# An antibody against an acidic patch on a thermonuclease

A glutamate on a helix stood out in this site, where a tyrosine, an arginine and a proline of the starting antibody converged on it. More carboxylates lay nearby, along with a nonpolar stretch of proline, isoleucine, tryptophan and leucine. The target was a thermonuclease family protein from a Bacteroidales bacterium, and the binder was an antibody Fv. All structures and binding effects here were predicted, not measured, and may be mistaken.

Target: MLIIGIVLLLFQSPEYTGTIIHVTDGDTFVLQCEQGSIKIRMDGIDAPEKDQPFGSESTNFMKQYLYKKSTVKTNGVDRYGRTIGTLYVDGININLLSVQKGYSWHFKKYSSDPELSSAEVQAKKEKKGLWEDPDAIAPWEWRKLNSK

Starting design: VH: EVQLQESGPSLVKPSQTLSLTCSVTGDSLTGPALSWIRKFPGNKLEYMGYIYRNVPPYYHPSLKSRISITRDTSKNQYYLQLNSVTTEDTATYYCARISLRYWGQGTSVTVSS VL: DIVLTQSPATLSVTPGDSVSLSCRASQSVGKLLHWYQQKSHESPRLLIKYASTLLSGIPSRFSGSGSGTDFTLSINSVETEDFGMYFCQQVKSNNRTFGGGTKLEIK

Modelled complex:
């Protein structure tokens, strides 16, 4: 009983510290750390697809963090085997910054994070990034429109 | 109200560089992407490319070797250069913004010796 | 490149007629297709985005349908201000190819 309680308190969600060596798109990158190369899907956000409008711009926003020392706070693995996590660079939450600057959407299907929701509302109100286009389409809707 | 105005020469000789300016008013200097589109004689439209802030421009592959799209944020102006023009580049040139909702009036360019 | 073929090239109608304009894509674009109107001496105007979504301020007599490779712009009871050119545009790829256009003219 007590030993199990102590073991549970000593284990926290894994954090990986490393260097971003590849940016796949606006919400997916590869972290090189002591454990090897880990493919990270950014938690709670959805960036425009590579071929979707604003996709290149979202990808280029993430490319500014190439080769930077980074920390990822993990939150599980998705059904495709990707590590889900939150990216920190110089103490700044990049998942949140991406939404604040209008480079990603809050992915409400998989996240109820009120900070991401508030950031999206504010970015939309201020017409940041992708919100400069009144015809902006969410990546999950674009994927639906493209599959028909 | 967003307004776009194309300007530049109406006549360019073959093998020269076509240079056009798009002036934008009523919108943010750092505003949404700006596209260049042209309409040929016979009413065919061609999407040429776009620029968004400091992101590298997108160019249509058929033009990639001879097109340049740039901007000057201090003047809220965008520029199109098309190198080595031929008579086939004779067209009306448009700049457009916000998912092609806002278009300039267009400027007619003839390439002729 | 995705090629868009519009038909007919010219459509002559009397005001009050209902018409359909066709756009066919050389490969599937899903619903990633827009429709534009261009009247004489004017710039193009976006009418319909993503195959079927009518833009604010466009008359309800305009509608769009289709997906994949076959798309239709319909005008129910054509009005005199509707005469002009109509273009489809694919937005699946960054090439953003336009169709060759359909001219809608008075009979």
């Amino acid at each position: 009983m007590l030993i199990i309680g102590i073991v549970l308190l000593l284990f926290q969600s894994p954090e990986y510290t490393g260097t971003i060596i590849h940016v796949t798109d606006g919400d997916t990158f590869v972290l090189q750390c002591e454990q090897g190369s880990i493919k990270i899907r950014m938690d709670g956000i959805d960036a425009p697809e590579k071929d979707q409008p604003f996709g290149s711009e979202s990808t280029n926003f993430m490319k500014q963090y190439l080769y930077k020392k980074s920390t990822v706070k993990t939150n599980g693995v998705d059904r495709y085997g990707r590590t889900i996590g939150t990216l920190y660079v110089d103490g700044i939450n990049i998942n949140l910054l991406s939404v604040q600057k209008g480079y990603s959407w809050h992915f409400k299907k998989y996240s109820s994070d009120p900070e991401l929701s508030s950031a999206e509302v504010q970015a939309k109100k201020e017409k940041k990034g992708l919100w400069e286009d009144p015809d902006a389409i969410a990546p999950w809707e674009w994927r639906k429109l493209n599959s028909k | 109200e967003v307004q776009l105005q194309e300007s530049g020469p109406s006549l360019v000789k073959p093998s020269q560089t076509l240079s056009l300016t798009c002036s934008v008013t009523g919108d943010s200097l750092t505003g949404p992407a700006l596209s260049w589109i042209r309409k040929f004689p016979g009413n065919k439209l061609e999407y040429m490319g776009y620029i968004y802030r400091n992101v590298p421009p997108y160019y249509h592959p058929s033009l990639k070797s001879r097109i340049s799209i740039t901007r000057d944020t201090s003047k809220n102006q965008y520029y199109l250069q098309l190198n080595s023009v031929t008579t086939e580049d004779t067209a009306t040139y448009y700049c457009a913004r916000i998912s092609l909702r806002y278009w300039g009036q267009g400027t007619s360019v003839t390439v002729s010796s | 490149d995705i090629v868009l073929t519009q038909s007919p090239a010219t459509l002559s109608v009397t005001p009050g007629d209902s018409v359909s304009l066709s756009c066919r894509a050389s490969q599937s674009v899903g619903k990633l297709l827009h429709w534009y109107q261009q009247k004489s001496h004017e710039s193009p105007r976006l009418l319909i985005k993503y195959a079927s979504t009518l833009l604010s301020g466009i008359p309800s007599r305009f509608s769009g349908s289709g997906s994949g490779t076959d798309f239709t712009l319909s005008i129910n009871s054509v009005e005199t201000e509707d005469f002009g050119m109509y273009f489809c545009q694919q937005v699946k790829s960054n090439n953003r190819t336009f169709g060759g256009g359909t001219k809608l003219e008075i009979k």

Binder residues carry H: for the heavy chain or L: for the light chain, and target residues have no prefix. Numbering runs sequentially along each chain and follows no antibody scheme.

## Design 1: L:Y50K and L:R96P

L:Y50 in CDR-L2, which lay against I137 and L145, became lysine, while L:R96 in CDR-L3, which grazed P53, became proline. Predicted binding was greatly reduced from the start. No reliable binding geometry emerged. Losing an aromatic ring over nonpolar side chains could explain this, as could proline's constraint on the loop.

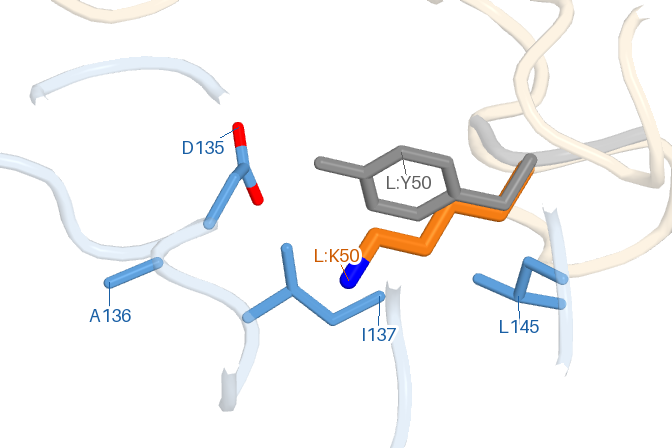
L:Y50K near I137 and L145, with the old side chain gray, the new one orange and target residues blue. The close-ups each come from a single predicted structure, whose polar contacts are dashed; the text follows the consensus of the predictions, so the two can differ.

## Design 2: H:R101P

Proline replaced H:R101, a CDR-H3 residue that rested on P134 and formed a salt bridge with D135. The swap was computed to be strongly unfavorable, and the antibody's placement became uncertain. Proline restricts the backbone and lacks an amide hydrogen, so a distorted loop may have mattered more than the missing charge.

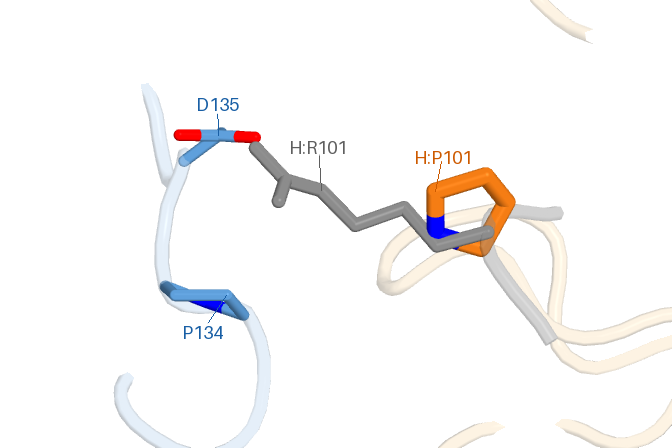
H:R101P beside target residues P134 and D135.

## Design 3: L:G30N and L:N94F

Asparagine replaced L:G30 in CDR-L1, at the fringe of L145 and N146, and phenylalanine replaced L:N94 in CDR-L3, just within reach of D51. Computed binding went down sharply, leaving no dependable contacts to inspect. The first loop may have needed glycine's flexibility, or the nonpolar ring may have been a poor neighbor for D51.

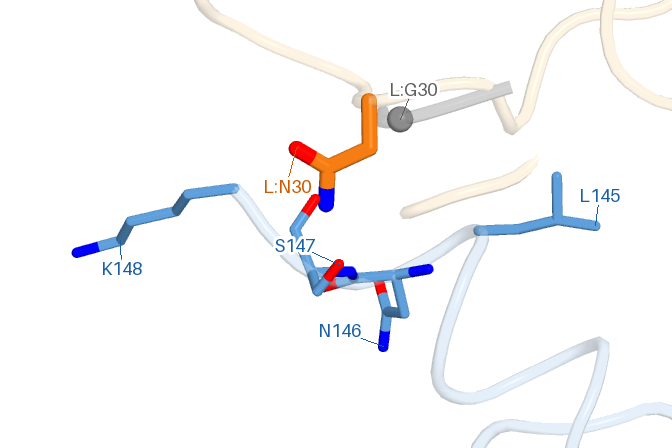
L:G30N with the target segment from L145 to K148.

## Design 4: H:S99E

H:S99 in CDR-H3, hydrogen-bonded to D133, was swapped for glutamate. Predicted binding was much reduced, and the starting design remained the best so far. Although the complex could not be modelled with confidence, a longer, negative side chain would plausibly be repelled by D133 and D135.

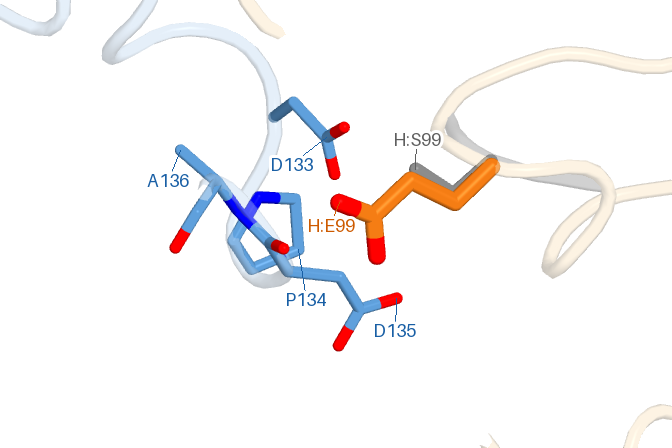
H:S99E next to D133, P134 and D135.

## Design 5: H:Y52F and L:K49Y

H:Y52 in CDR-H2 contacted F54, E57 and E132 and hydrogen-bonded to the last of these. It became phenylalanine, while the framework residue L:K49, salt-bridged to D135, became tyrosine. Together the swaps were computed to be highly unfavorable and gave no trustworthy arrangement. A bulky ring beside D135 was one possible cause, though this pair alone could not assign the blame.

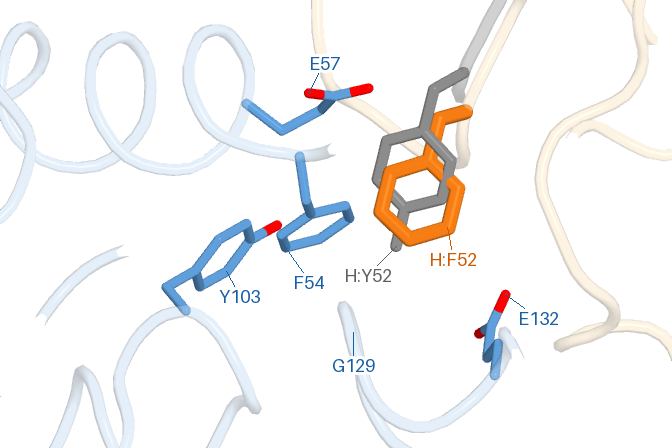
H:Y52F among F54, E57 and E132.

## Design 6: H:Y52F and L:S93K

The hydroxyl of H:Y52, beside E132, was removed again, this time with lysine replacing L:S93, a CDR-L3 residue with no lasting target contact. Computed binding went up greatly, and both swaps were carried forward in the best design so far.

The antibody shifted on the target. L:K93 formed a salt bridge with D51, and H:F52 settled against F54, G129, L130 and E132. H:A33 also met E132, while H:R53 gained hydrogen bonds to the K127 backbone and, through its own backbone, to E132. The bridge from L:K49 to D135 was lost. The new charge pair may have favored this seating, but neither swap had been made alone.

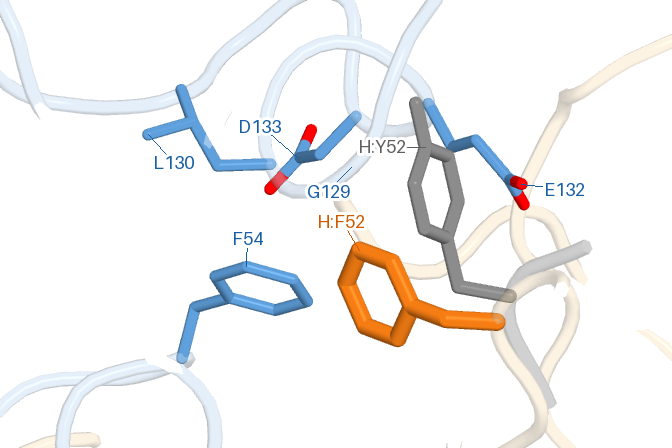
H:Y52F with F54, G129, L130 and E132.

## Design 7: H:P32R

Arginine took the place of H:P32 in CDR-H1, which now only brushed K127 and E132. Against the new best design, predicted binding was severely reduced, with no well-defined complex. Despite the acids nearby, arginine was perhaps too large here, or the loop depended on proline's rigidity.

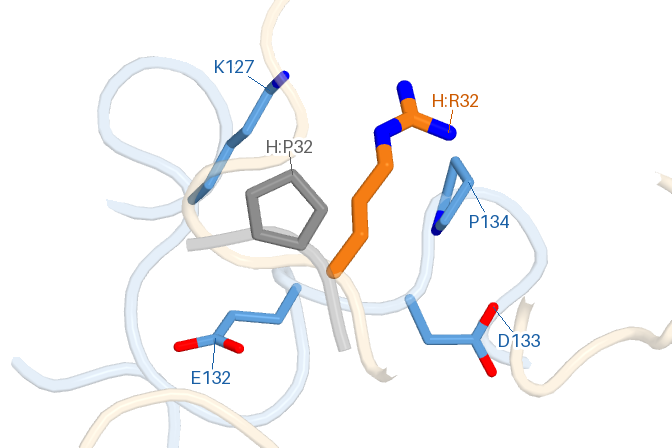
H:P32R near K127, E132 and P134.

## Design 8: L:K31N

L:K31 in CDR-L1 lay along L145 and K148 and shared a backbone-to-backbone hydrogen bond with L145. Its swap to asparagine was computed to be very unfavorable, and the new contacts could not be established. Asparagine can make the same backbone bond, so the loss suggested a role for lysine's long side chain or its charge.

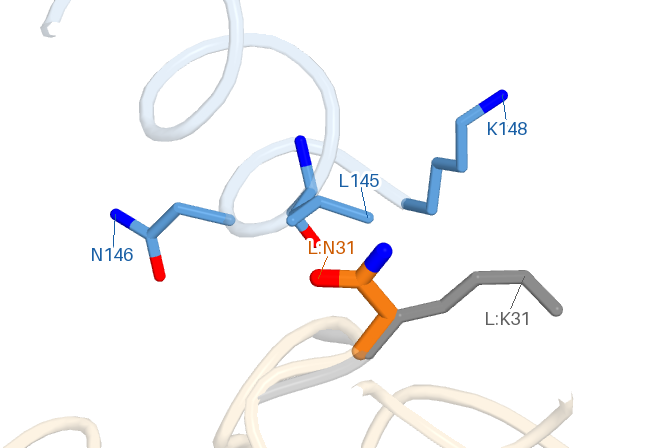
L:K31N alongside L145, N146 and K148.

## Design 9: H:S28E and L:G30D

H:S28 in CDR-H1, marginally touching K127, became glutamate. L:G30, which skimmed L145, N146 and K148, became aspartate. Computed binding went down steeply, and no convincing placement was found. Added negative charge may have suited this largely acidic site poorly despite the neighboring lysines, and the loss of glycine was again a suspect.

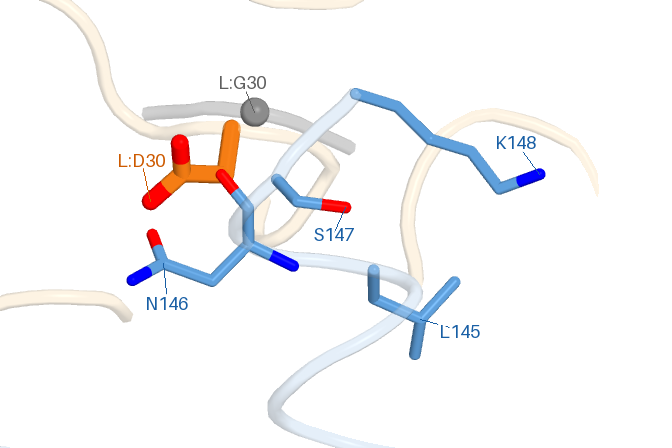
L:G30D beside L145, N146 and K148.

## Design 10: H:R53T

Threonine replaced H:R53 in CDR-H2. The arginine had hydrogen-bonded to the K127 backbone and held E132 through packing, a salt bridge and a backbone hydrogen bond. Predicted binding was improved, and the swap joined the best design so far.

H:T53 kept the backbone bond and made a further hydrogen bond to E132, giving up the other contacts. A short hydroxyl side chain may have gripped the carboxylate at less cost in flexibility than a long arginine.

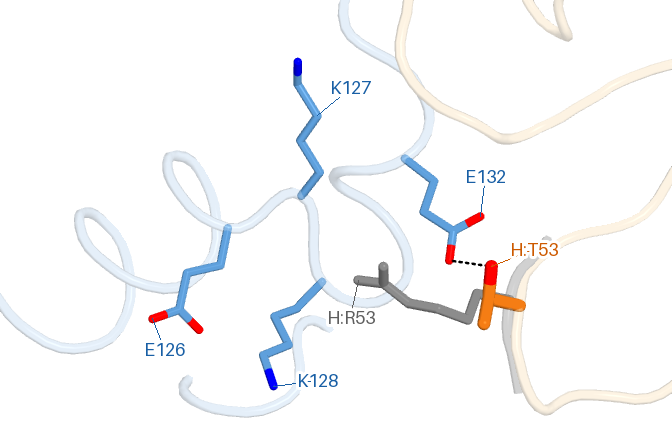
H:R53T with target residues K127 and E132.

## Design 11: H:R101D and L:N94R

H:R101, still salt-bridged to D135, became aspartate. L:N94, lightly touching K50, D51, Q52, P53 and S56, became arginine. The pair was computed to be favorable, and both swaps were kept.

L:R94 lay against D51, whereas H:D101 had no persistent target contact. H:R97 came to rest on P134, while H:F52 lost G129 and H:S99 lost a hydrogen bond to D135. More positive charge near D51 may have helped, although the swaps were not separated. The salt bridge from H:R101 was evidently dispensable in this setting.

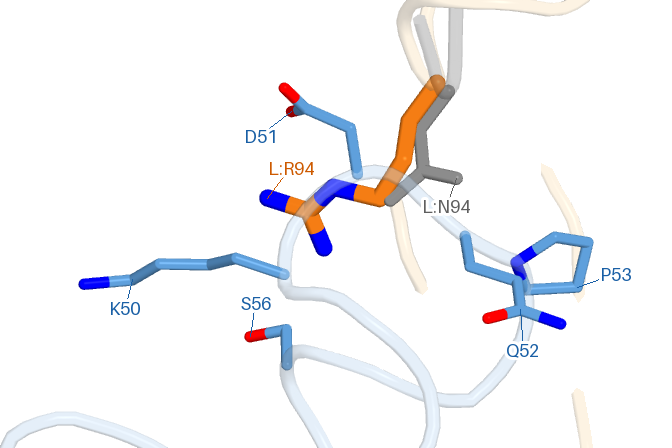
L:N94R near D51, P53 and S56.

## Design 12: L:K49N

L:K49, by now scarcely reaching D135, was swapped for asparagine. Predicted binding was essentially unchanged, and the best design so far kept its lysine. L:N49 made no sustained contact with the target, consistent with a position that had little left to contribute.

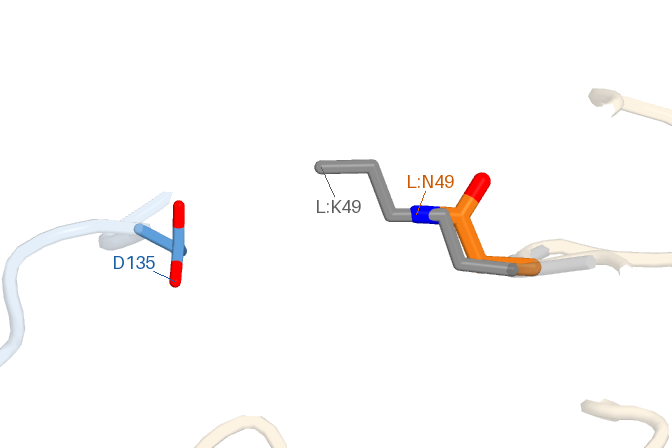
L:K49N and target residue D135.

## Design 13: H:P32I and L:R96I

Isoleucine replaced both H:P32, now resting on P134, and L:R96, in glancing contact with P53. Computed binding went down, and neither swap was retained.

H:I32 only grazed E132, and L:I96 had no regular partner. Hydrogen bonds appeared from L:K92 to N146 and from L:R94 to S56 but did not compensate. The lost packing on P134 or the lost positive charge could have been responsible.

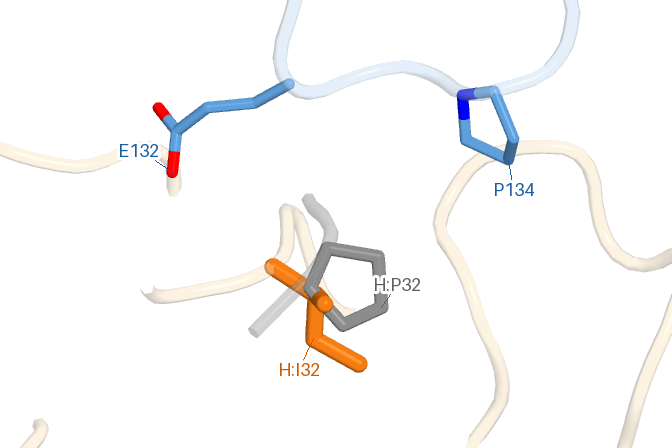
H:P32I with E132 and P134.

## Design 14: L:G30W and L:K31F

Tryptophan replaced L:G30, at the edge of L145 and N146, and phenylalanine replaced L:K31, which held L145 by packing and a backbone hydrogen bond. Predicted binding was greatly reduced, so both swaps were dropped.

L:W30 nevertheless lay against N146 and S147 and hydrogen-bonded to the N146 backbone. L:F31 preserved the interactions with L145, and H:F52 regained G129. These contacts did not explain the loss.

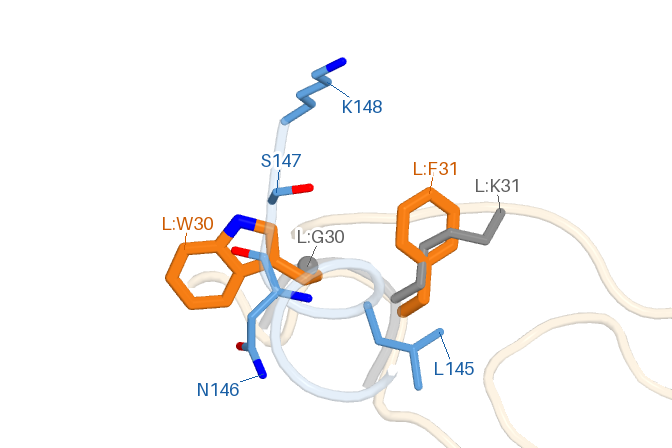
L:G30W and L:K31F along L145, N146 and S147.

## Design 15: H:F52Y

H:F52, nestled against F54, L130 and E132, was returned to tyrosine. Predicted binding was about unchanged, and phenylalanine stayed. H:Y52 contacted F54 and E132 but not L130. Either ring apparently served, which pointed to L:S93K as the likelier source of the gain in design 6 and to L:K49Y as the liability in design 5, though the background had since changed.

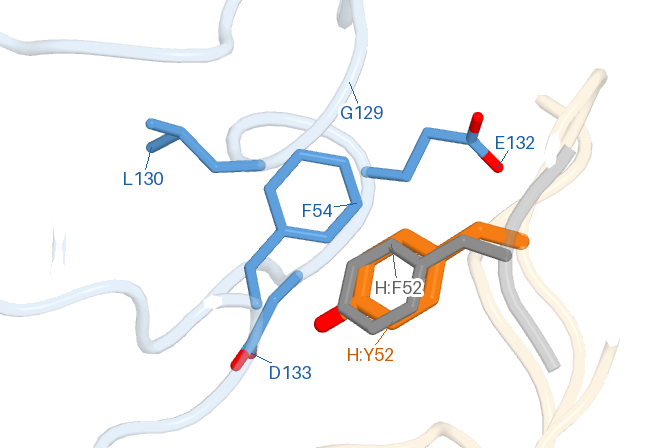
H:F52Y among F54, L130 and E132.

## What the predictions favored

The best design overall was design 11, carrying H:Y52F, H:R53T, H:R101D, L:S93K and L:N94R. Its predicted binding was greatly improved over the start, and its interface was modelled with confidence.

Final design: VH: EVQLQESGPSLVKPSQTLSLTCSVTGDSLTGPALSWIRKFPGNKLEYMGYIFTNVPPYYHPSLKSRISITRDTSKNQYYLQLNSVTTEDTATYYCARISLDYWGQGTSVTVSS VL: DIVLTQSPATLSVTPGDSVSLSCRASQSVGKLLHWYQQKSHESPRLLIKYASTLLSGIPSRFSGSGSGTDFTLSINSVETEDFGMYFCQQVKKRNRTFGGGTKLEIK

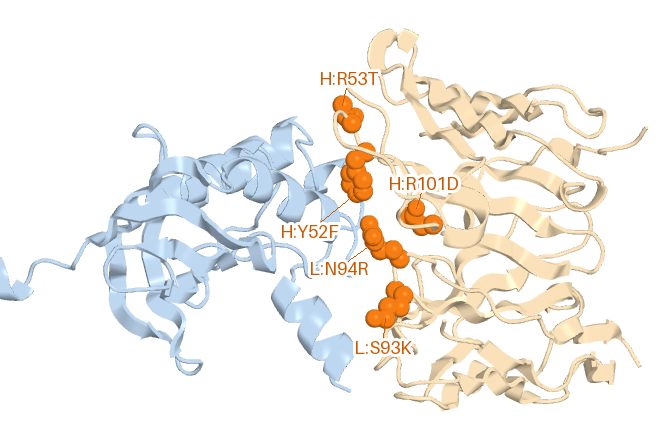
The final complex, with the target pale blue, the binder pale orange and side chains that differ from the start as orange spheres.

Around E132, the predictions favored a short hydrogen-bond donor, H:T53, beside an aromatic ring, H:F52 or H:Y52, that also covered F54. The backbone of H:A33 and a salt bridge from the framework residue H:R71 completed the hold on this glutamate. Nearby, H:Y50 hydrogen-bonded to E57, and H:V55 fitted against F54, E57 and Y103.

Near D51, the favored designs carried the positive side chains L:K93 and L:R94, although each arrived with another swap. The nonpolar stretch was met by H:P32 and H:R97 on P134, by the ring of L:Y50 on I137 and L145, and by L:L32 on W142 and L145. L:K31 bonded to the L145 backbone and was preferred to asparagine.

The predictions argued against arginine in place of H:P32, glutamate in place of H:S99 and proline in place of H:R101. Every design that replaced L:G30, L:Y50 or L:R96 also lost ground, though always with a second swap present. Salt bridges to D135 could be given up, and extra contacts from bulky rings in CDR-L1 did not bring better computed binding.